# Redesigning a minibinder against a DUF1285 protein

The target is a DUF1285 domain-containing protein from Pseudomonadota.

Target sequence: MAIAADGTWYHEGVPIKRTELWQLFAGILRREGDSEFYLVTPVEKCRVKVVLHPLIIIDFSSSVGTDGPQLSASLNAGGCFPVSADYPLKPESRAGGAAYIELPHGLTALCSRSAWYRLVDMADEAHSIVSHGSRFFLA

Starting binder sequence: MRKSKEERKKEIDEEIDRLVKELVRAKKEAEKTGDEESIDKFLVKIFRYAFRKLIKLVHKLFKLEESQ

Modelled complex:
Amino acid sequence: MAIAADGTWYHEGVPIKRTELWQLFAGILRREGDSEFYLVTPVEKCRVKVVLHPLIIIDFSSSVGTDGPQLSASLNAGGCFPVSADYPLKPESRAGGAAYIELPHGLTALCSRSAWYRLVDMADEAHSIVSHGSRFFLA
Amino acid sequence: MRKSKEERKKEIDEEIDRLVKELVRAKKEAEKTGDEESIDKFLVKIFRYAFRKLIKLVHKLFKLEESQ
């Protein structure tokens, strides 16, 4: 099992094109103490080669809360995460200046091109984002 | 009587969709209960279905699309 740089899942060179199928696999994906990725169940685990990041941020939504801006990242695997101290945005030098978010279970998600452009458009002159009371630098 | 290549692809495609929907339904059920035993049973079911059945069908469909 492998995940390409664009987020596509493969099994022995065959792409898993059905969104709901690879999303089920994504739900059991974990980064372990050896920094490798595995599909994990109570009875076994199966190694997954991840080329860059295992997941993709497909969009951001924003609102204004009591403590200022609140940004949320939507993932290709489903679900949303608050951009916050618990789920920080960080720059990704390997992706030409894009950003990724840290997620539970040692996972990460890289901005898609459109999500990246939206994020850059929201950034201040210091190339930073304020969300849920924390500041994150995109460079 | 003979099934065309396109009819065989459609049958495999429909079987994959049916099994995926069954697993998605089982996932939602396990998440609603939230208890550890229900989640564990679902995780084992993913491995049993996904690695032994669904992946075989995905490969079979890919070979039909590639060969011939």

Every structure and every effect on binding described here comes from computation, and none from experiment.

## Round 1: I46M

I46, in the binder's second helix, only grazes L24, F25 and I28 on a target helix. What happens when it becomes methionine?

Result: Predicted affinity increases, and I46M is kept. M46 packs against those same residues, probably because its longer, flexible side chain reaches a hydrophobic surface that isoleucine falls short of.

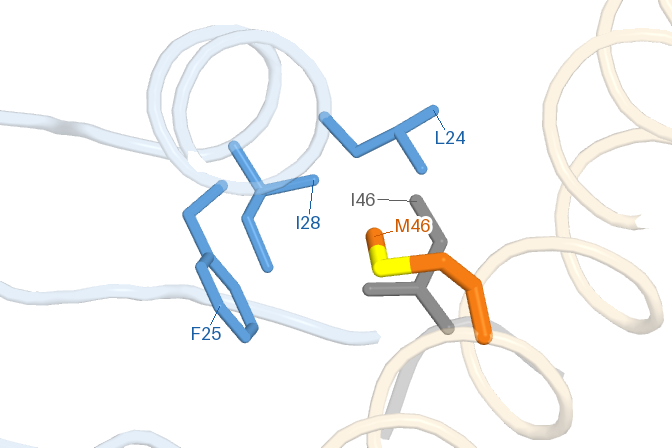
I46M beside target L24, F25 and I28, with the old side chain gray, the new one orange and target residues blue. Dashes in these pictures mark polar contacts in a single prediction; some don't hold up in repeat predictions, and the text doesn't count them.

## Round 2: F51W

In the best design so far, F51 on the second helix rests against target M1. How does the larger ring of tryptophan fare?

Result: Predicted affinity is much lower, so F51 stays. W51 reaches target F25 and L39 as well as M1, but binder M46 and A50 lose F25, and binder F47 loses target C46. The extra bulk seems to displace its neighbors.

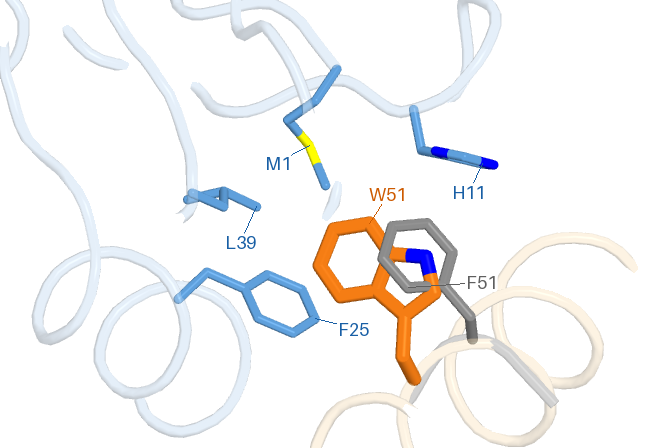
F51W with target M1, H11, F25 and L39.

## Round 3: F62I

Near the end of the second helix, F62 lies on target V14 and P15. What does isoleucine do here?

Result: Predicted affinity decreases sharply, and the change is dropped. I62 meets target H11 instead, while binder D40, V44 and A50 lose their packing. A smaller, branched side chain may be unable to replace the flat ring unaided.

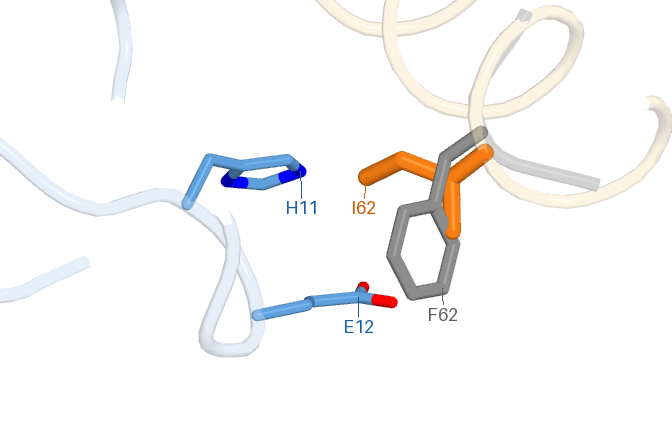
F62I with target H11 and E12, the old binder overlaid on the new pose.

## Round 4: M46Q

Binder M46 packs against target L24, F25 and I28. How does glutamine, similar in length but polar, compare?

Result: Predicted affinity is far lower, and methionine remains. Q46 makes no lasting contact with the target. Length alone is evidently not enough: an amide is probably a poor match for this nonpolar patch.

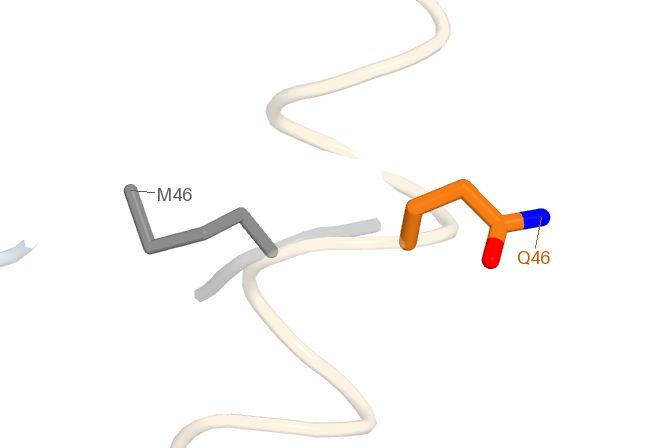
M46Q, the old binder overlaid on the new pose, with no target residue near enough to draw.

## Round 5: V20K

V20, in the binder's first helix, sits against target E20 and L21. What follows from putting lysine there?

Result: Predicted affinity decreases greatly, and V20 stays. The variant cannot be placed on the target with confidence, so its contacts are unknown. Although lysine could in principle pair with a glutamate, a long, charged side chain may not fit this spot.

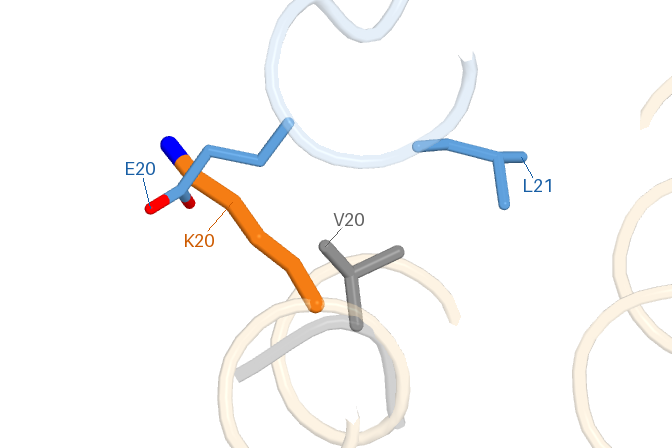
V20K with target E20 and L21, the variant overlaid on the earlier design's pose.

## Round 6: I16L

I16, also in the first helix, packs against R18 in a target loop. What is the effect of its isomer, leucine?

Result: The swap leaves predicted affinity much lower and is discarded. L16 still touches target R18, but binder D13 loses its backbone hydrogen bond to that arginine, and binder V24 and A50 lose packing. Different branching may nudge the helix out of place.

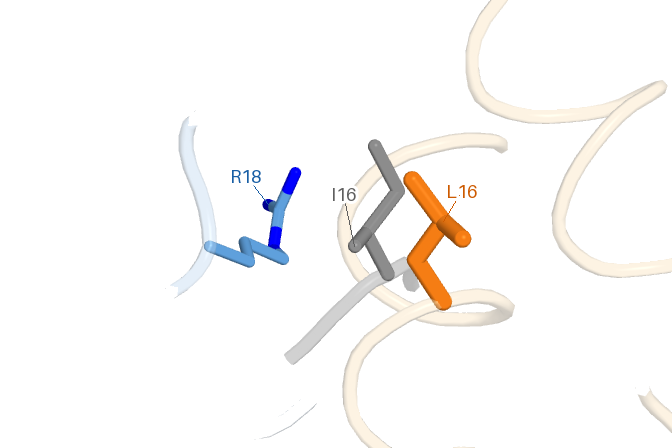
I16L with target R18.

## Round 7: V44Y

V44, in the second helix, touches P42 and V43 in a target loop. How does the design respond to tyrosine?

Result: Predicted affinity is higher, and V44Y joins I46M in the best design so far. Y44 itself only brushes target P42, so the benefit may be indirect. Despite some losses elsewhere, binder F42, F47 and F51 gain packing on target L24, V43 and F25, respectively.

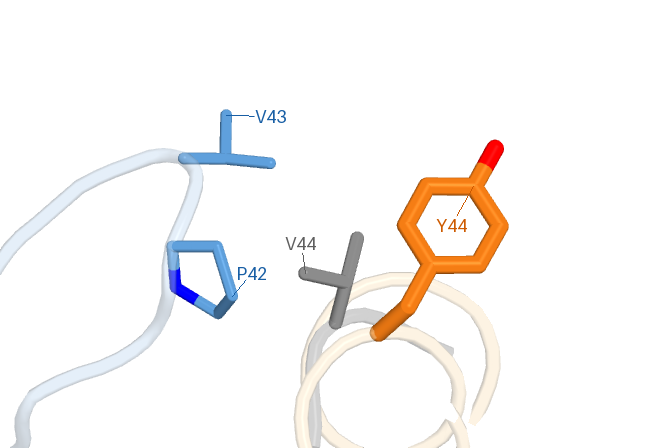
V44Y with target P42 and V43.

## Round 8: F51W

With Y44 present, binder F51 contacts target F25, I28, L39 and T41. What does tryptophan do in this setting?

Result: Again predicted affinity decreases steeply, and F51 is retained. W51 keeps the same partners, but binder A50 loses target F25 and binder H59 loses its hydrogen bonds to target H11. The larger ring probably fits only at a cost to the rest of the helix.

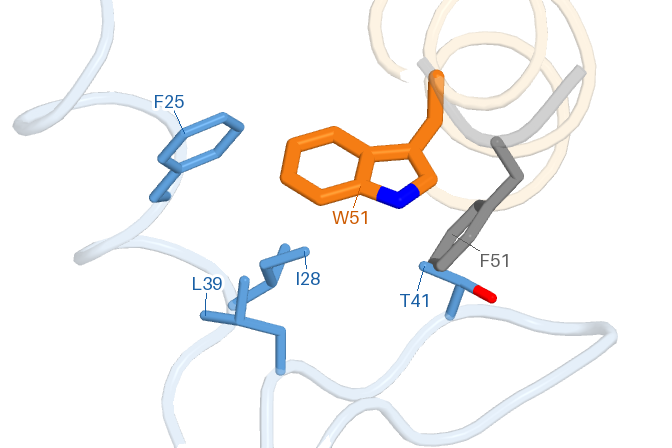
F51W with target F25, I28, L39 and T41, the old binder overlaid on the new pose.

## Round 9: R48A

R48, in the second helix, has no stable contact with the target. What comes of trimming it to alanine?

Result: Predicted affinity is much lower, so the arginine stays. A48 makes no steady contact either, and contacts elsewhere are both gained and lost. They offer no clear explanation.

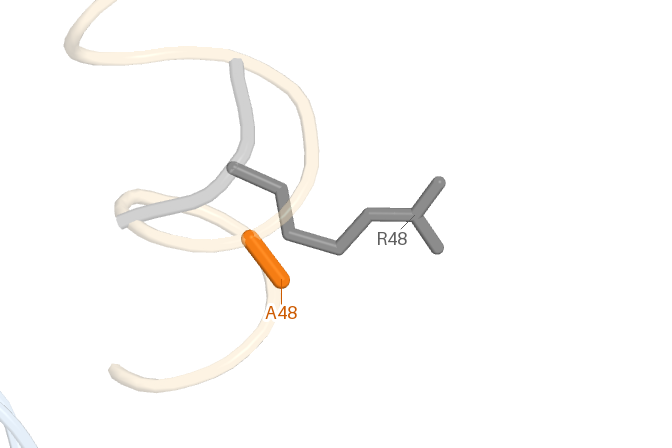
R48A, the old binder overlaid on the new pose, with no target residue near enough to draw.

## Round 10: V20T

Binder V20 packs against target E20 and L21. Threonine has nearly the same shape, with a hydroxyl in place of a methyl. Does the difference matter?

Result: Predicted affinity is about the same, and the best design so far keeps valine. T20 holds the same contacts, though binder D17 now lies near the like charge of target E20. Set beside V20K, this suggests that the site tolerates mild polarity in a compact side chain.

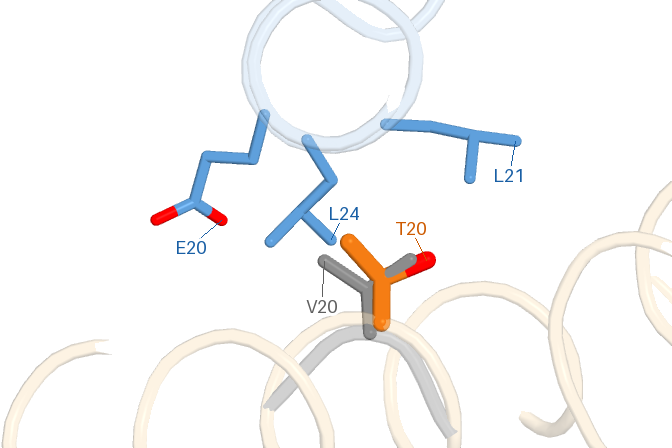
V20T with target E20, L21 and L24.

## Round 11: K27Q

K27, in the first helix, leans on target L24. How does glutamine perform in its place?

Result: There is a large decrease in predicted affinity, and K27 remains. Q27 hardly reaches L24, and binder F42, L43 and M46 each lose packing. Lysine's long hydrocarbon stem probably serves as a hydrophobic contact that glutamine cannot supply.

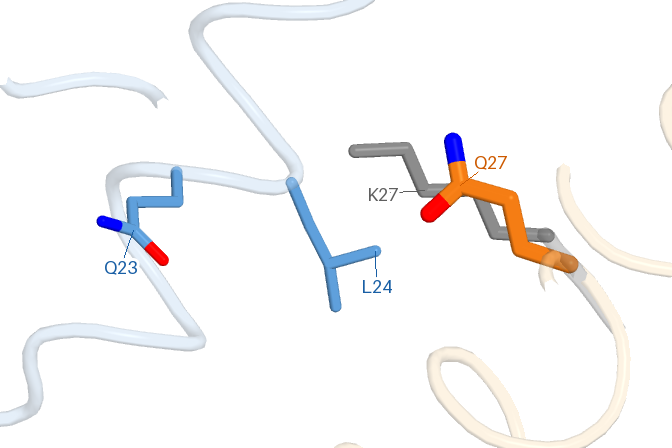
K27Q with target Q23 and L24.

## Round 12: F62I

Binder F62 still covers target V14 and P15. How does isoleucine fare now that the design carries Y44?

Result: Predicted affinity is again far lower, and the change is set aside. The binder shifts, with I62 on target H11 and V14, while binder F42 and M46 lose target L24. The new contacts apparently do not repay what is given up.

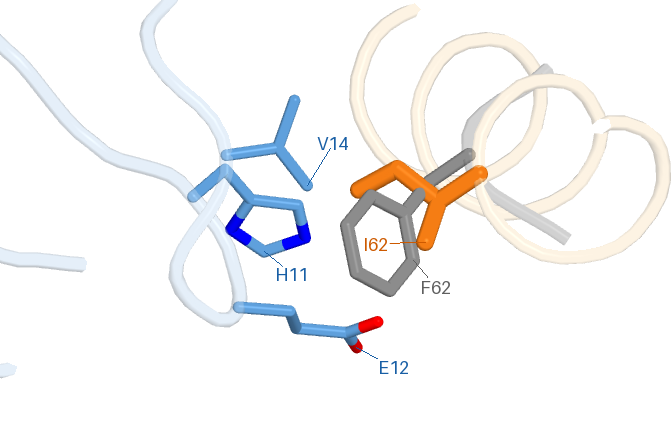
F62I with target H11, E12 and V14, the old binder overlaid on the new pose.

## Round 13: S38P and F51W

In the second helix, S38 makes no steady target contact, while F51 packs against target F25, I28, L39 and T41. What happens with proline at 38 and tryptophan at 51?

Result: Predicted affinity decreases heavily, and neither change is kept. No reliable pose emerges. Proline can disrupt a helix, but F51W is already costly alone, so the share due to S38P is unknown.

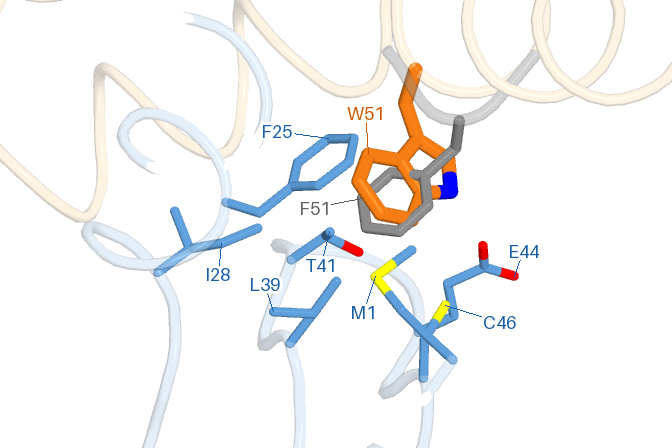
F51W with target M1, F25, I28, L39, T41, E44 and C46.

## Round 14: V24T

Binder V24, in the first helix, packs against target L24. What does threonine do at this position?

Result: Predicted affinity is much lower, so valine stays. T24 only skims target E20 and L24, and binder H59 loses some of its hold on target H11 and V14. Unlike position 20, this site seems to need a fully nonpolar side chain.

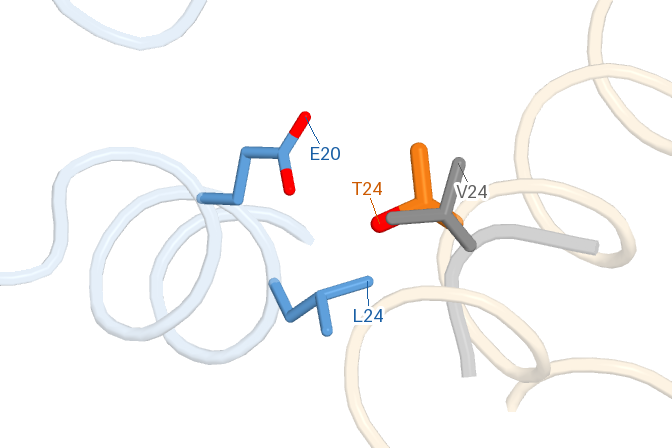
V24T with target E20 and L24.

## Round 15: F51R

Binder F51 sits among target F25, I28, L39 and T41. How does arginine compare?

Result: Predicted affinity decreases sharply, and F51 is retained. The model finds no convincing placement for this variant. Burying a charge among largely hydrophobic residues is a likely cause.

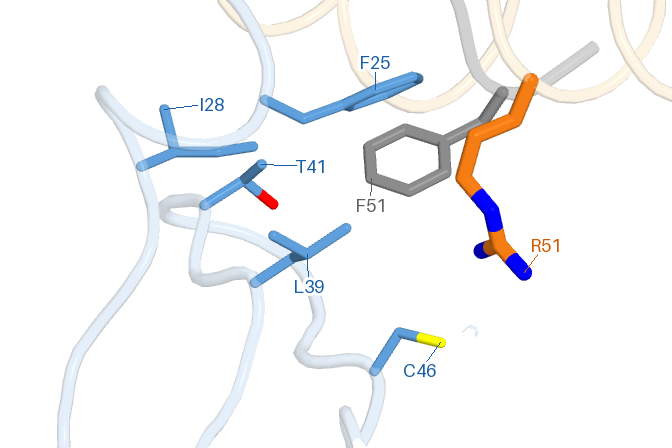
F51R with target F25, I28, L39, T41 and C46.

## Round 16: F51Y

Tyrosine adds just a hydroxyl to binder F51, whose partners are target F25, I28, L39 and T41. What is the effect?

Result: Predicted affinity is far lower, and phenylalanine stays. Y51 keeps F25 and L39 but loses I28 and T41. Together with tryptophan and arginine, this points to a pocket that accepts neither extra bulk nor polarity.

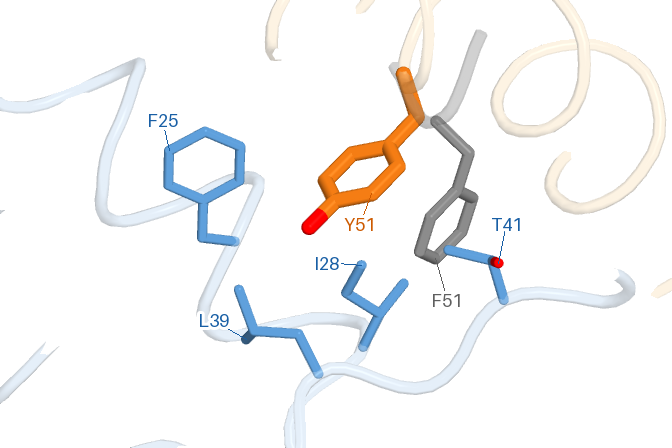
F51Y with target F25, I28, L39 and T41, the old binder overlaid on the new pose.

## Round 17: V20T and I55F

Binder V20 touches target E20 and L21, and I55, in the second helix, touches target H11 and F25. How do threonine and phenylalanine do together?

Result: The pair leaves predicted affinity much lower and is dropped. T20 keeps its contacts, while F55 leaves H11 and packs on target M1, F25, L39 and C46. Binder D17 loses its salt bridge to target R18. Since V20T alone is neutral, I55F is the likelier cause, perhaps by crowding the pocket used by binder F51.

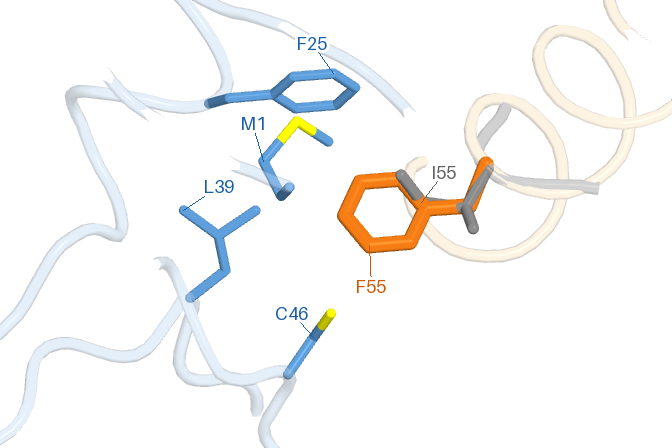
I55F with target M1, F25, L39 and C46, the old binder overlaid on the new pose.

## Round 18: E65R

E65, at the end of the second helix, is in slight contact with target K17. What does reversing its charge do?

Result: Predicted affinity decreases markedly, so E65 remains. R65 has no steady target contact, and binder F47 loses target T41. Replacing attraction to the lysine with repulsion may contribute, though so faint a contact hardly explains so large an effect.

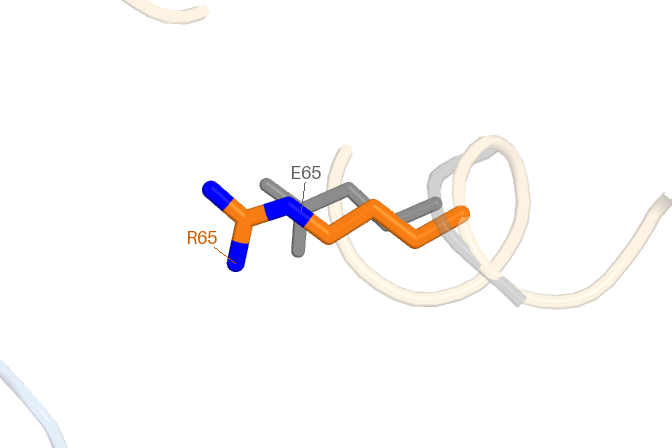
E65R, the old binder overlaid on the new pose, with no target residue near enough to draw.

## Round 19: V58M and F62I

In the second helix, V58 grazes target V14, P15 and L21, and F62, a turn away, lies on V14 and P15. What happens with methionine at 58 and isoleucine at 62?

Result: Predicted affinity increases, and both changes are kept. The binder shifts: M58 packs against target H11, I16, L21 and F25, and I62 against H11, E12 and V14. Binder D40 gains a salt bridge to target R30, while binder F42, L43 and M46 lose some packing.

F62I alone is costly in the same background, so M58 appears to compensate by filling space that valine cannot reach. V58M is never tested alone, so whether I62 helps it is unknown.

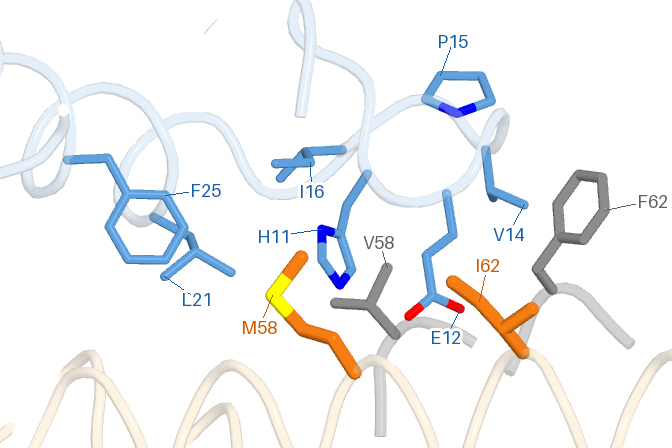
V58M and F62I with target H11, E12, V14, P15, I16, L21 and F25.

## The resulting design

The best design overall carries V44Y, I46M, V58M and F62I. Its predicted affinity is far higher than that of the starting binder, and its interface is modelled with confidence.

Final sequence: MRKSKEERKKEIDEEIDRLVKELVRAKKEAEKTGDEESIDKFLYKMFRYAFRKLIKLMHKLIKLEESQ

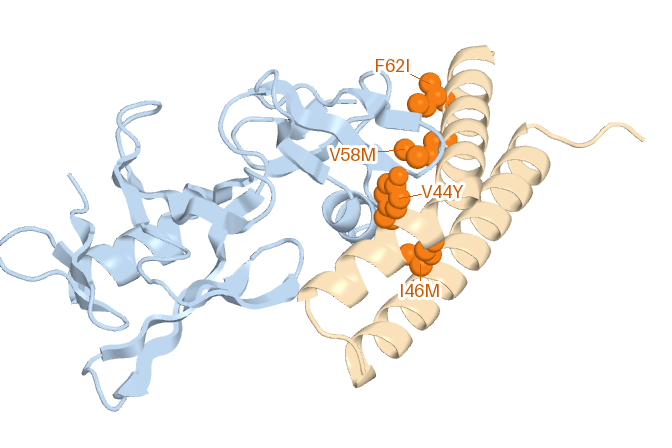
The whole final complex, with the target pale blue, the binder pale orange and side chains that differ from the start as orange spheres.

## What this target wants from a binder

The predictions favor hydrophobic packing on target L21, L24, F25 and I28 and the neighboring strand residues L39 and T41. Binder F47, F51, L54 and M58 carry this core. Position 51 does best as phenylalanine, and position 55 as isoleucine. Methionine is favored at 46, although its packing does not persist in the final pose. Toward the edges, tyrosine at 44 ends up on target V40, T41 and P42, and isoleucine at 62 is favored only alongside M58.

On the first helix, the predictions favor isoleucine at 16, a compact valine or threonine at 20, valine at 24 and lysine at 27. Salt bridges line the modelled rim, joining binder D13 and D17 to target R18, binder D40 to target R30, and binder R52 to target E44. Binder R48 and E65 are also worth retaining, for less clear reasons.

The predictions argue against larger or more polar residues at 51, a bulky ring at 55, polar side chains at 24 or 46, and lysine at 20.